The target is a bacterial protein-tyrosine-phosphatase: MTQAILMVCLGNICRSPLAEGIMRHLITERGLEEQFTVDSCGTGSWHAGEAPHSGSRRVATQNGISLEGQRSRQLTRQDIVDFDWLVAMDTSNRNGIRHVDEQGLKHERTVLLLDYAGENSPRDVPDPYYEGGFEGVYKLIYRGCEGLLEHILAQS

The starting nanobody, numbered sequentially along its chain, is: QVQLVESGGGLVQAGGSLRLSCAASGFTSRIEKDHWYRQAPGKEREWVAAINVRVGSTHYADSVKGRFTISRDNAKNTVYLQMNSLKPEDTAVYYCNVGAYLGAGLAEEYWGQGTQVTVSS

The predicted pose of the binder on its target:
Amino acid sequence: MTQAILMVCLGNICRSPLAEGIMRHLITERGLEEQFTVDSCGTGSWHAGEAPHSGSRRVATQNGISLEGQRSRQLTRQDIVDFDWLVAMDTSNRNGIRHVDEQGLKHERTVLLLDYAGENSPRDVPDPYYEGGFEGVYKLIYRGCEGLLEHILAQS
Amino acid sequence: QVQLVESGGGLVQAGGSLRLSCAASGFTSRIEKDHWYRQAPGKEREWVAAINVRVGSTHYADSVKGRFTISRDNAKNTVYLQMNSLKPEDTAVYYCNVGAYLGAGLAEEYWGQGTQVTVSS
């Protein structure tokens, strides 16, 4: 049985593409690629169809992760049905997911990524779109993805 | 070697239908996502639709919702775009785009050559 994980940020060009790439990498390292699939989207639609931000592509490549083939898209109501885990990069993204999930179908499976990044983690992944800081954002997302994957595996 | 071959374009009257195909061959890696894009003369390339291969979820640009349907035949590695209720503003070269995961953090993106769709009034 394949579990589907959806990474969600605002524009789907900076943070959630990194989270998608990192999580896919971690799954593959563990030989679990037949058990999981990963996608990403944004709560907004302004960047629909765009490739990941050059800063995110650069920091991912520096860490051996390719974001090729990812294209921005907006979160839909159907995503609530189709994905087992909805993973928000920040509290605003989580609120956006819950707004789309009017019936609460995935309330228990709509999570903040950094809740899984350890006790001293900030709550929100900062948005590097305007101020940069892509390396720090990468590290936070990586820690969150590691912890989240461990959490998901422990529940089976 | 990897190849993407689009077909099914042509000239059609407004209100008509066309079905585009994109056949993928030579892939030894897992295709994760298929997209359709289009580009009208003098305009930027525009995203049209996407399908997640394993989940089967589909997504559409607002301009085509309710008129276009993306689908996939996984056995043939072929993605389709059914275009109904065509309008002159749908006139463009349509491109398929494939994201493939190679493993170990590596991914690649491929583009087809494009197929012309012309909608006359």

All structures and binding outcomes here come from computation, not from measurement.

What does K33R + A107M + E109I do to the starting design? The binder's K33 forms salt bridges with target E20 and D39, A107 rests against target S66 and E68, and E109 pairs with target R71. The variant ranks lower, with no reliable binding pose. Isoleucine cannot keep the charge pair with R71, but any of the substitutions could be responsible.

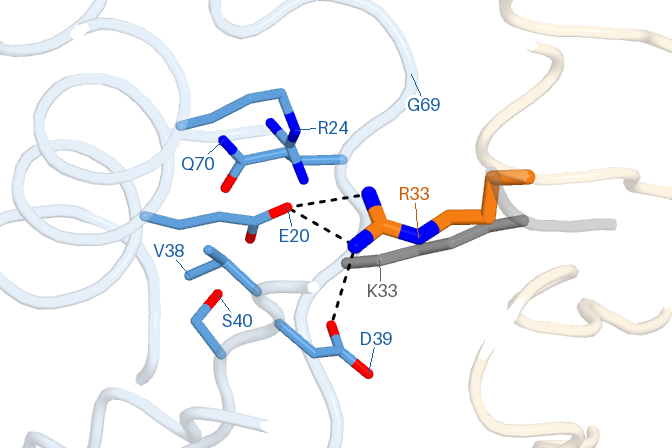
Binder K33R near target E20 and D39, with the old side chain gray, the new one orange and target residues blue. Each close-up shows one of several predicted models, with close polar atoms joined by dashes; some don't hold up in repeat predictions, and the text doesn't count them.

How does K33R fare as part of R30G + K33R + E108Y? The binder's R30 leans on target E33, while E108 only grazes target E68 and G69. This is also a poorer predicted binder than the start, and its placement is uncertain. The shared K33R is a suspect, though it is never tried alone.

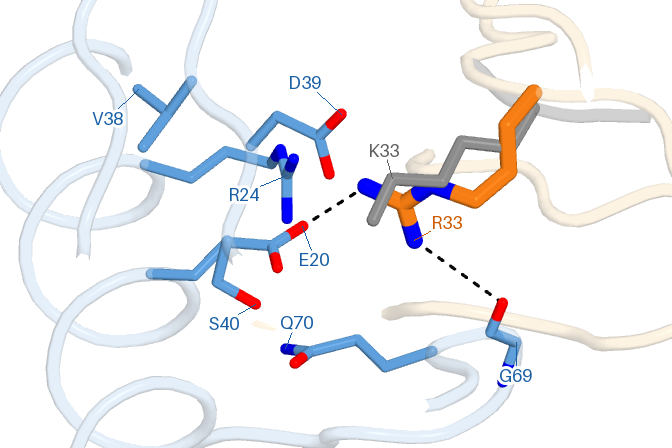
Binder K33R with target E20, R24 and D39.

What about A107S by itself? This CDR3 alanine packs against target S66 and E68 and hydrogen-bonds to S66 through its backbone. The substitution is computed to be strongly favorable, and the variant becomes the incumbent, the design to beat. Serine keeps the backbone bond and adds hydrogen bonds to the S66 side chain and the main chain of S66 and E68. A small hydroxyl group seems well matched to this loop's exposed polar atoms.

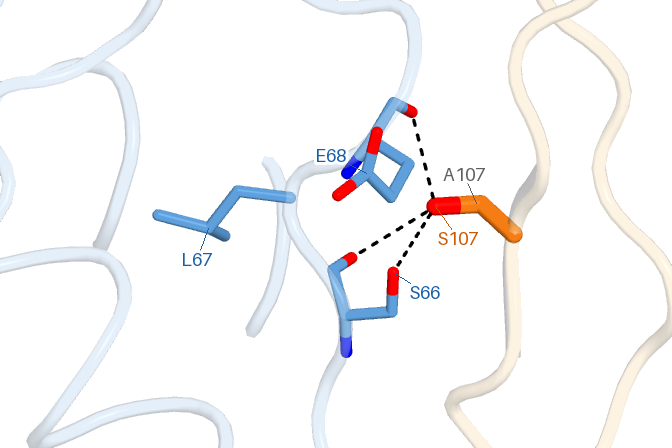
Binder A107S beside target S66, L67 and E68.

With S107 in place, what comes of Y101W + E108R? The binder's Y101 lies against R24 and T28 on a target helix, and E108 is at the edge of the interface. The pair ranks far lower. Tryptophan packs on target R24, I27 and E33 and hydrogen-bonds to T28, while R108 hardly meets the target. Meanwhile, the binder's R54 loses its bonds to the backbone of target E33 and F36, so the larger ring may be disturbing its neighbors.

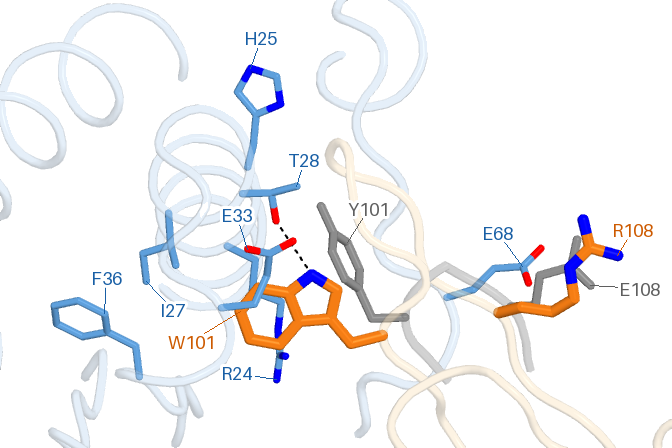
Binder Y101W + E108R with target R24, I27, T28, E33 and E68.

Does the picture change with K33N + Y101W + E108R? This takes the same pair and also replaces the binder lysine that bridges to target E20 and D39. The variant is predicted to bind much more weakly than the incumbent. No dependable pose emerges, so there are no new contacts to interpret.

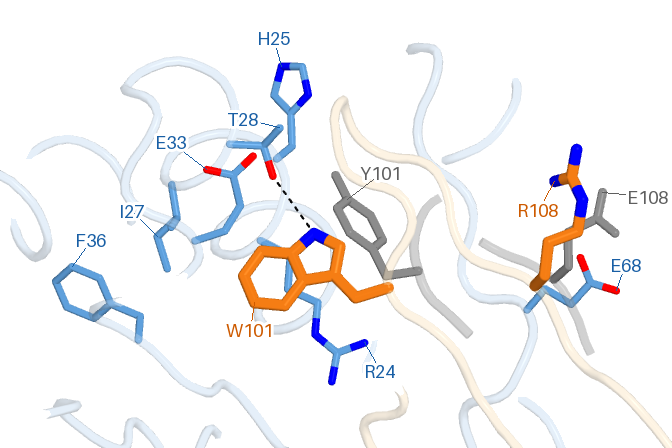
Binder Y101W + E108R near target R24, T28 and E68.

And K33N + E108R, with the binder's Y101 left on its target helix? The result is again computed to be strongly unfavorable. N33 just brushes target D39, and R108 stays peripheral, near target E68 and G69. Losing the lysine's salt bridges without a replacement is a plausible cost, although the arginine may contribute.

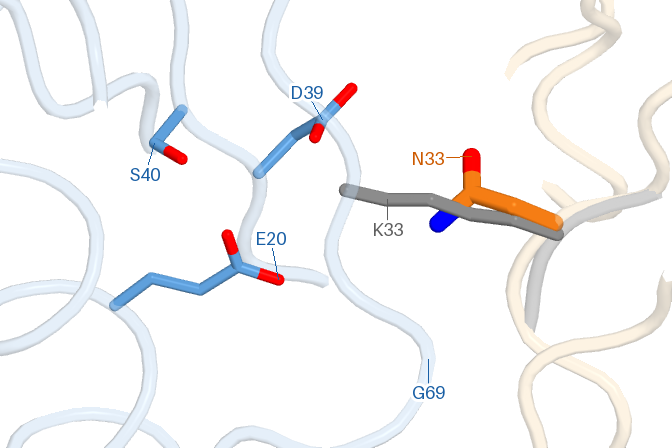
Binder K33N near target E20 and D39.

What does Y101W do alone, replacing the tyrosine that sits on target R24 and T28? It ranks lower than the incumbent. Tryptophan spreads across target R24, I27, E33 and V38 and hydrogen-bonds to T28. However, the binder's R54 again loses its backbone partners, and its G105 lets go of target S66. Other bonds form, but the broader ring apparently fails to pay for the rearrangement around it.

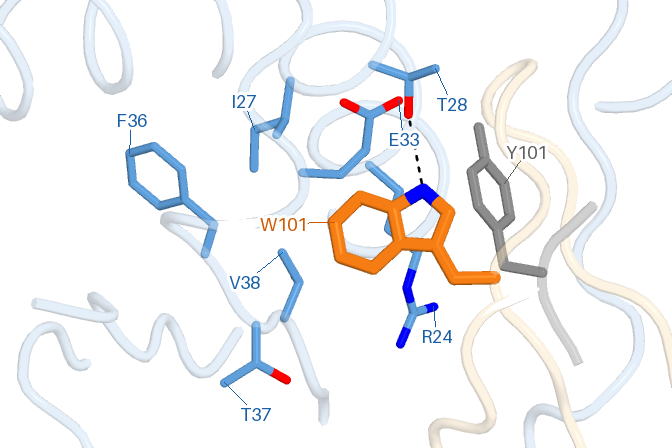
Binder Y101W among target R24, I27, T28, E33 and V38.

How about Y101W + G103S, which also changes a binder glycine in faint contact with target T28? This is a much poorer predicted binder. S103 finds no lasting partner, and the binder loses the links from K33 to target E20, Y37 to the backbone of target G49, and N52 to target D39. Since the drop exceeds that of Y101W alone, glycine's flexibility may help CDR3 settle, at least alongside tryptophan.

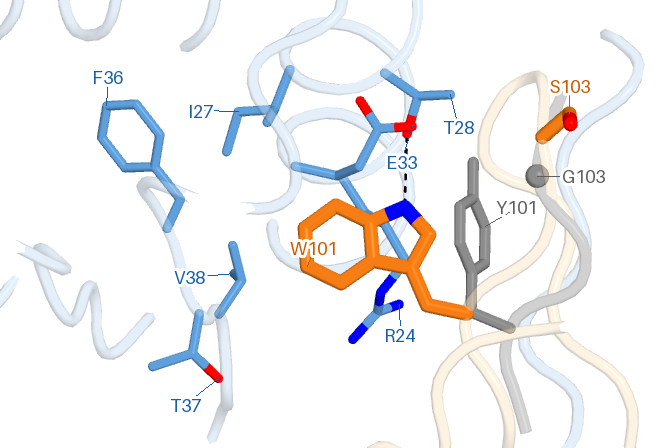
Binder Y101W + G103S with target R24, I27, T28 and E33.

Where does K33N + N97Q + E108R land? It revisits the earlier changes to the binder's salt-bridging K33 and peripheral E108, and lengthens N97, which scarcely reaches target R71. The variant ranks higher and takes over as the incumbent. Q97 hydrogen-bonds to the backbone of target G69, and the binder's E32 gains a salt bridge with target R24.

Because K33N + E108R fared so poorly, N97Q makes the difference in this background. Its extra methylene probably brings the amide within reach of the target's main chain. All three substitutions carry forward.

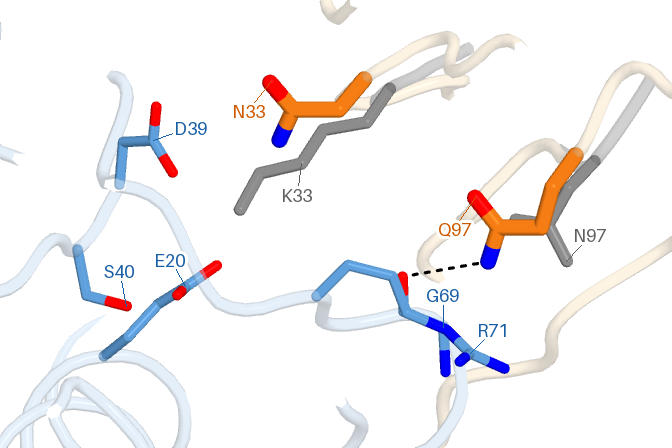
Binder K33N + N97Q with target E20, D39, G69 and R71.

What happens with Q97R, which puts a longer, charged side chain where glutamine bonds to target G69? Predicted binding becomes much weaker, and the complex has no trustworthy pose. Arginine may be too long for the space, and it would bring positive charge close to target R71.

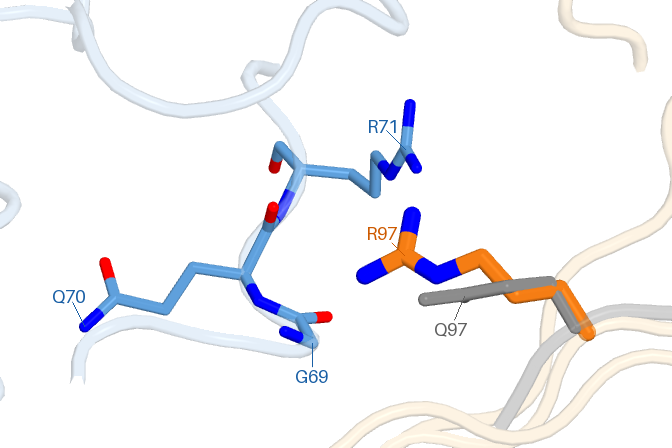
Binder Q97R near target G69, Q70 and R71, with the variant overlaid on the earlier design's pose.

What is the effect of R54Y + Y101H? In CDR2, R54 packs on target T37 and hydrogen-bonds to T2 and the backbone of target E33 and E34. Y101 still covers target R24 and T28. The combination ranks far lower. Y54 retains only the packing on T37, and H101 only that on R24. Both positions give up contacts, so either loss could matter.

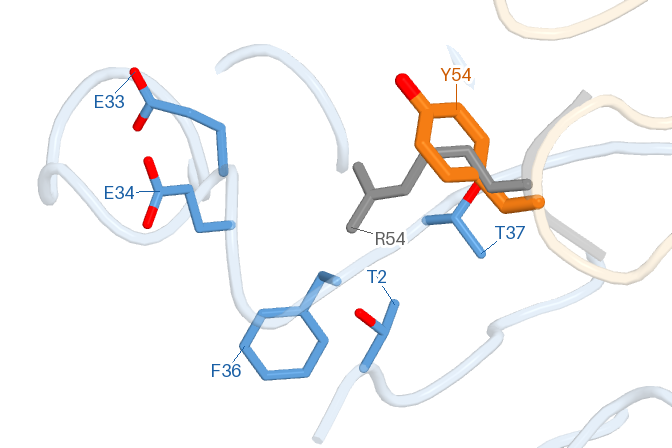
Binder R54Y with target T2, E33, E34 and T37.

How much do N33G + R108K matter, given that the binder's N33 only skims target D39 and R108 only skims E68 and G69? The pair is computed to be highly unfavorable, leaving the binding mode unresolved. Such light contacts do not explain the drop. Glycine might loosen CDR1, but its effect cannot be separated from the lysine's.

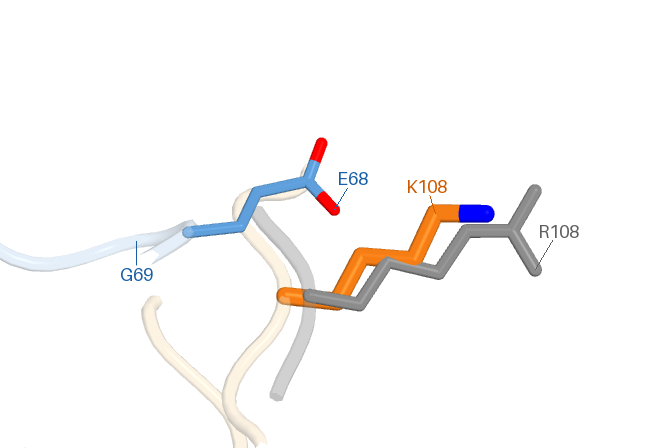
Binder R108K near target E68 and G69, with the variant superimposed on the earlier design's pose.

What does a single methyl group do in G105A? This CDR3 glycine uses its backbone to hydrogen-bond with target H25 and the main chain of S66. The variant is a far poorer predicted binder and cannot be placed with confidence. The loop may approach too closely to admit a side chain, or need a backbone shape that glycine adopts more easily.

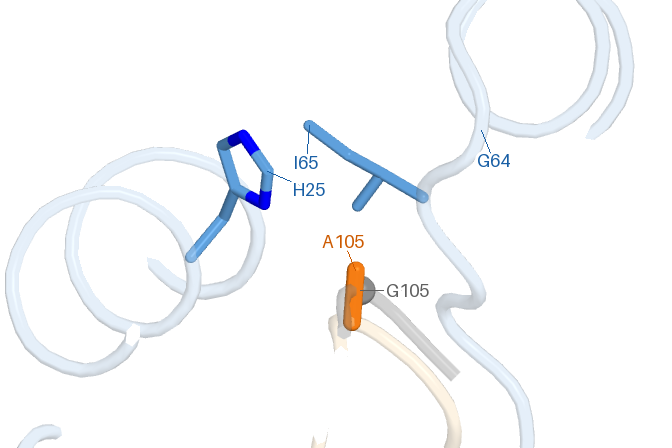
Binder G105A beside target H25, G64 and I65.

What about D34M + A104N? The binder's D34 has no consistent target contact, and A104 lightly touches target H25, T28 and G64. The variant is predicted to bind more tightly and becomes the incumbent. M34 also stays clear of the target, and N104 merely grazes H25 and G64. Nearby, the binder's N33 gains a hydrogen bond to target D39, while R54 sheds bonds to target T2 and E33. The contacts offer no clear explanation, and the benefit may come indirectly from loop shape.

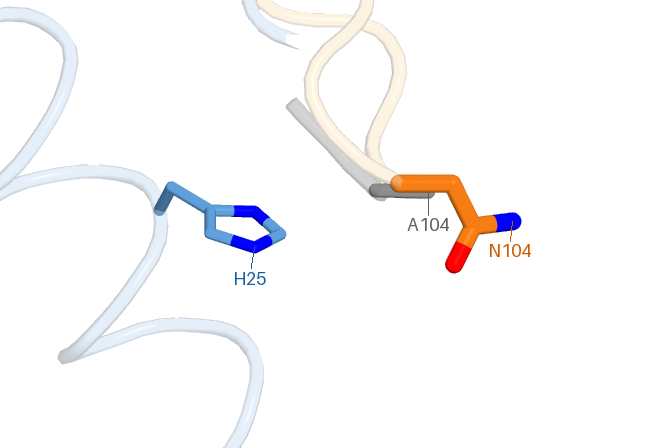
Binder A104N next to target H25.

How does R54K + G99L + S107A compare? The binder's R54 now mainly packs on target T37, G99 sits at the fringe of target E68 and G69, and S107 bonds to S66 and E68. The variant ranks much lower and yields no convincing pose. Removing the serine hydroxyl undoes an earlier large gain and is a likely contributor, though leucine could also crowd the same target loop.

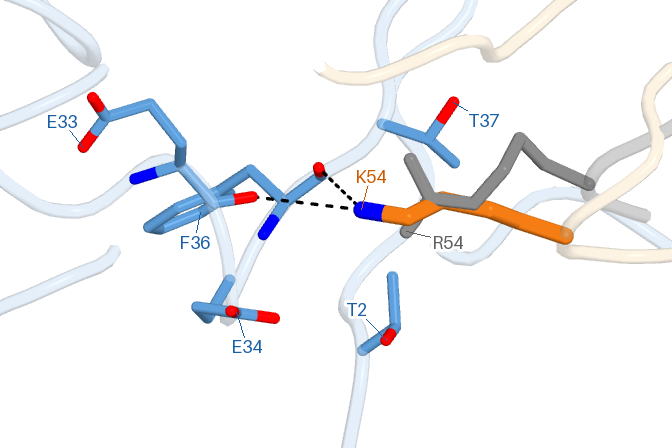
Binder R54K near target T2, E33, E34 and T37.

What follows from S57R? This CDR2 serine is in slight contact with target R73, D79, D82 and F83. The substitution is computed to be very unfavorable, with no well-defined complex. The nearby aspartates might look inviting for arginine, but its bulk, or repulsion from R73, may outweigh any attraction.

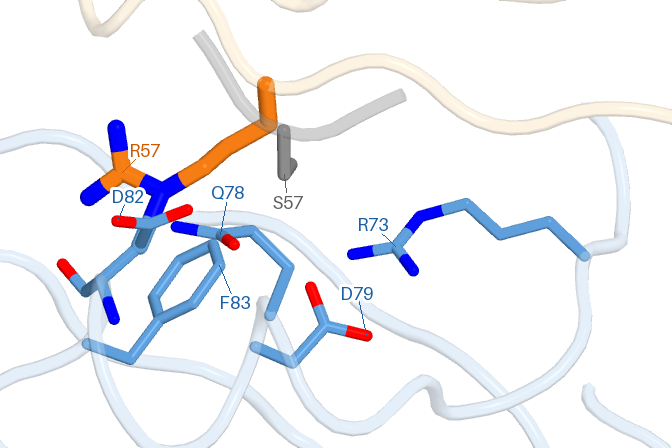
Binder S57R with target R73, D79, D82 and F83.

And what of Q97L + V98Y? The binder's Q97 bonds to the backbone of target G69, which V98 hardly touches. This variant is a poorer predicted binder than the incumbent. L97 packs on target R71 but has no amide to keep the bond, and Y98 makes no persistent contact. That fits a preference for glutamine at position 97, although the tyrosine may share the blame.

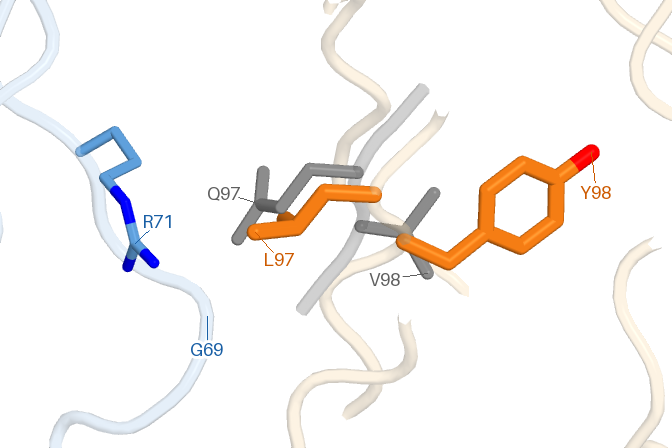
Binder Q97L + V98Y near target G69 and R71.

The best design overall carries K33N + D34M + N97Q + A104N + S107 in place of A107, together with E108R. It ranks far above the start and has a confidently predicted interface.

Its sequence is: QVQLVESGGGLVQAGGSLRLSCAASGFTSRIENMHWYRQAPGKEREWVAAINVRVGSTHYADSVKGRFTISRDNAKNTVYLQMNSLKPEDTAVYYCQVGAYLGNGLSREYWGQGTQVTVSS

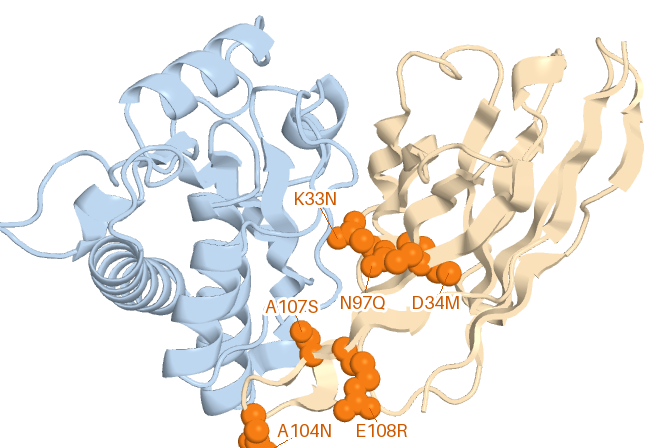
The final complex, with the target pale blue, the binder pale orange and side chains that differ from the start shown as orange spheres.

The predictions favor a binder that meets the target's S66 to G69 loop with well-fitted hydrogen bonds. In CDR3, that means a small hydroxyl at position 107, a neutral amide with glutamine's reach at 97, and glycine at 105. The binder's E109 adds a salt bridge to target R71, and tyrosine at 101 suits the helix at target R24 and T28 better than tryptophan does.

The rest of the modelled interface mixes polar contacts with packing, though most of these positions are not tested individually. The binder's N33 and N52 hydrogen-bond to target D39, its E32 pairs with target R24, and its R30 and R54 lie on target E33 and T37, respectively. Aromatic binder residues H35, Y37 and W47 cover target A48, G49 and R71, while H59 meets target R73 and V55 rests on target D82 and F83.

The substitutions to avoid, by these predictions, are arginine at binder positions 57 or 97, tryptophan at 101, and even a methyl group at 105. On this surface, a modest side chain that reaches a backbone partner tends to do better than added bulk.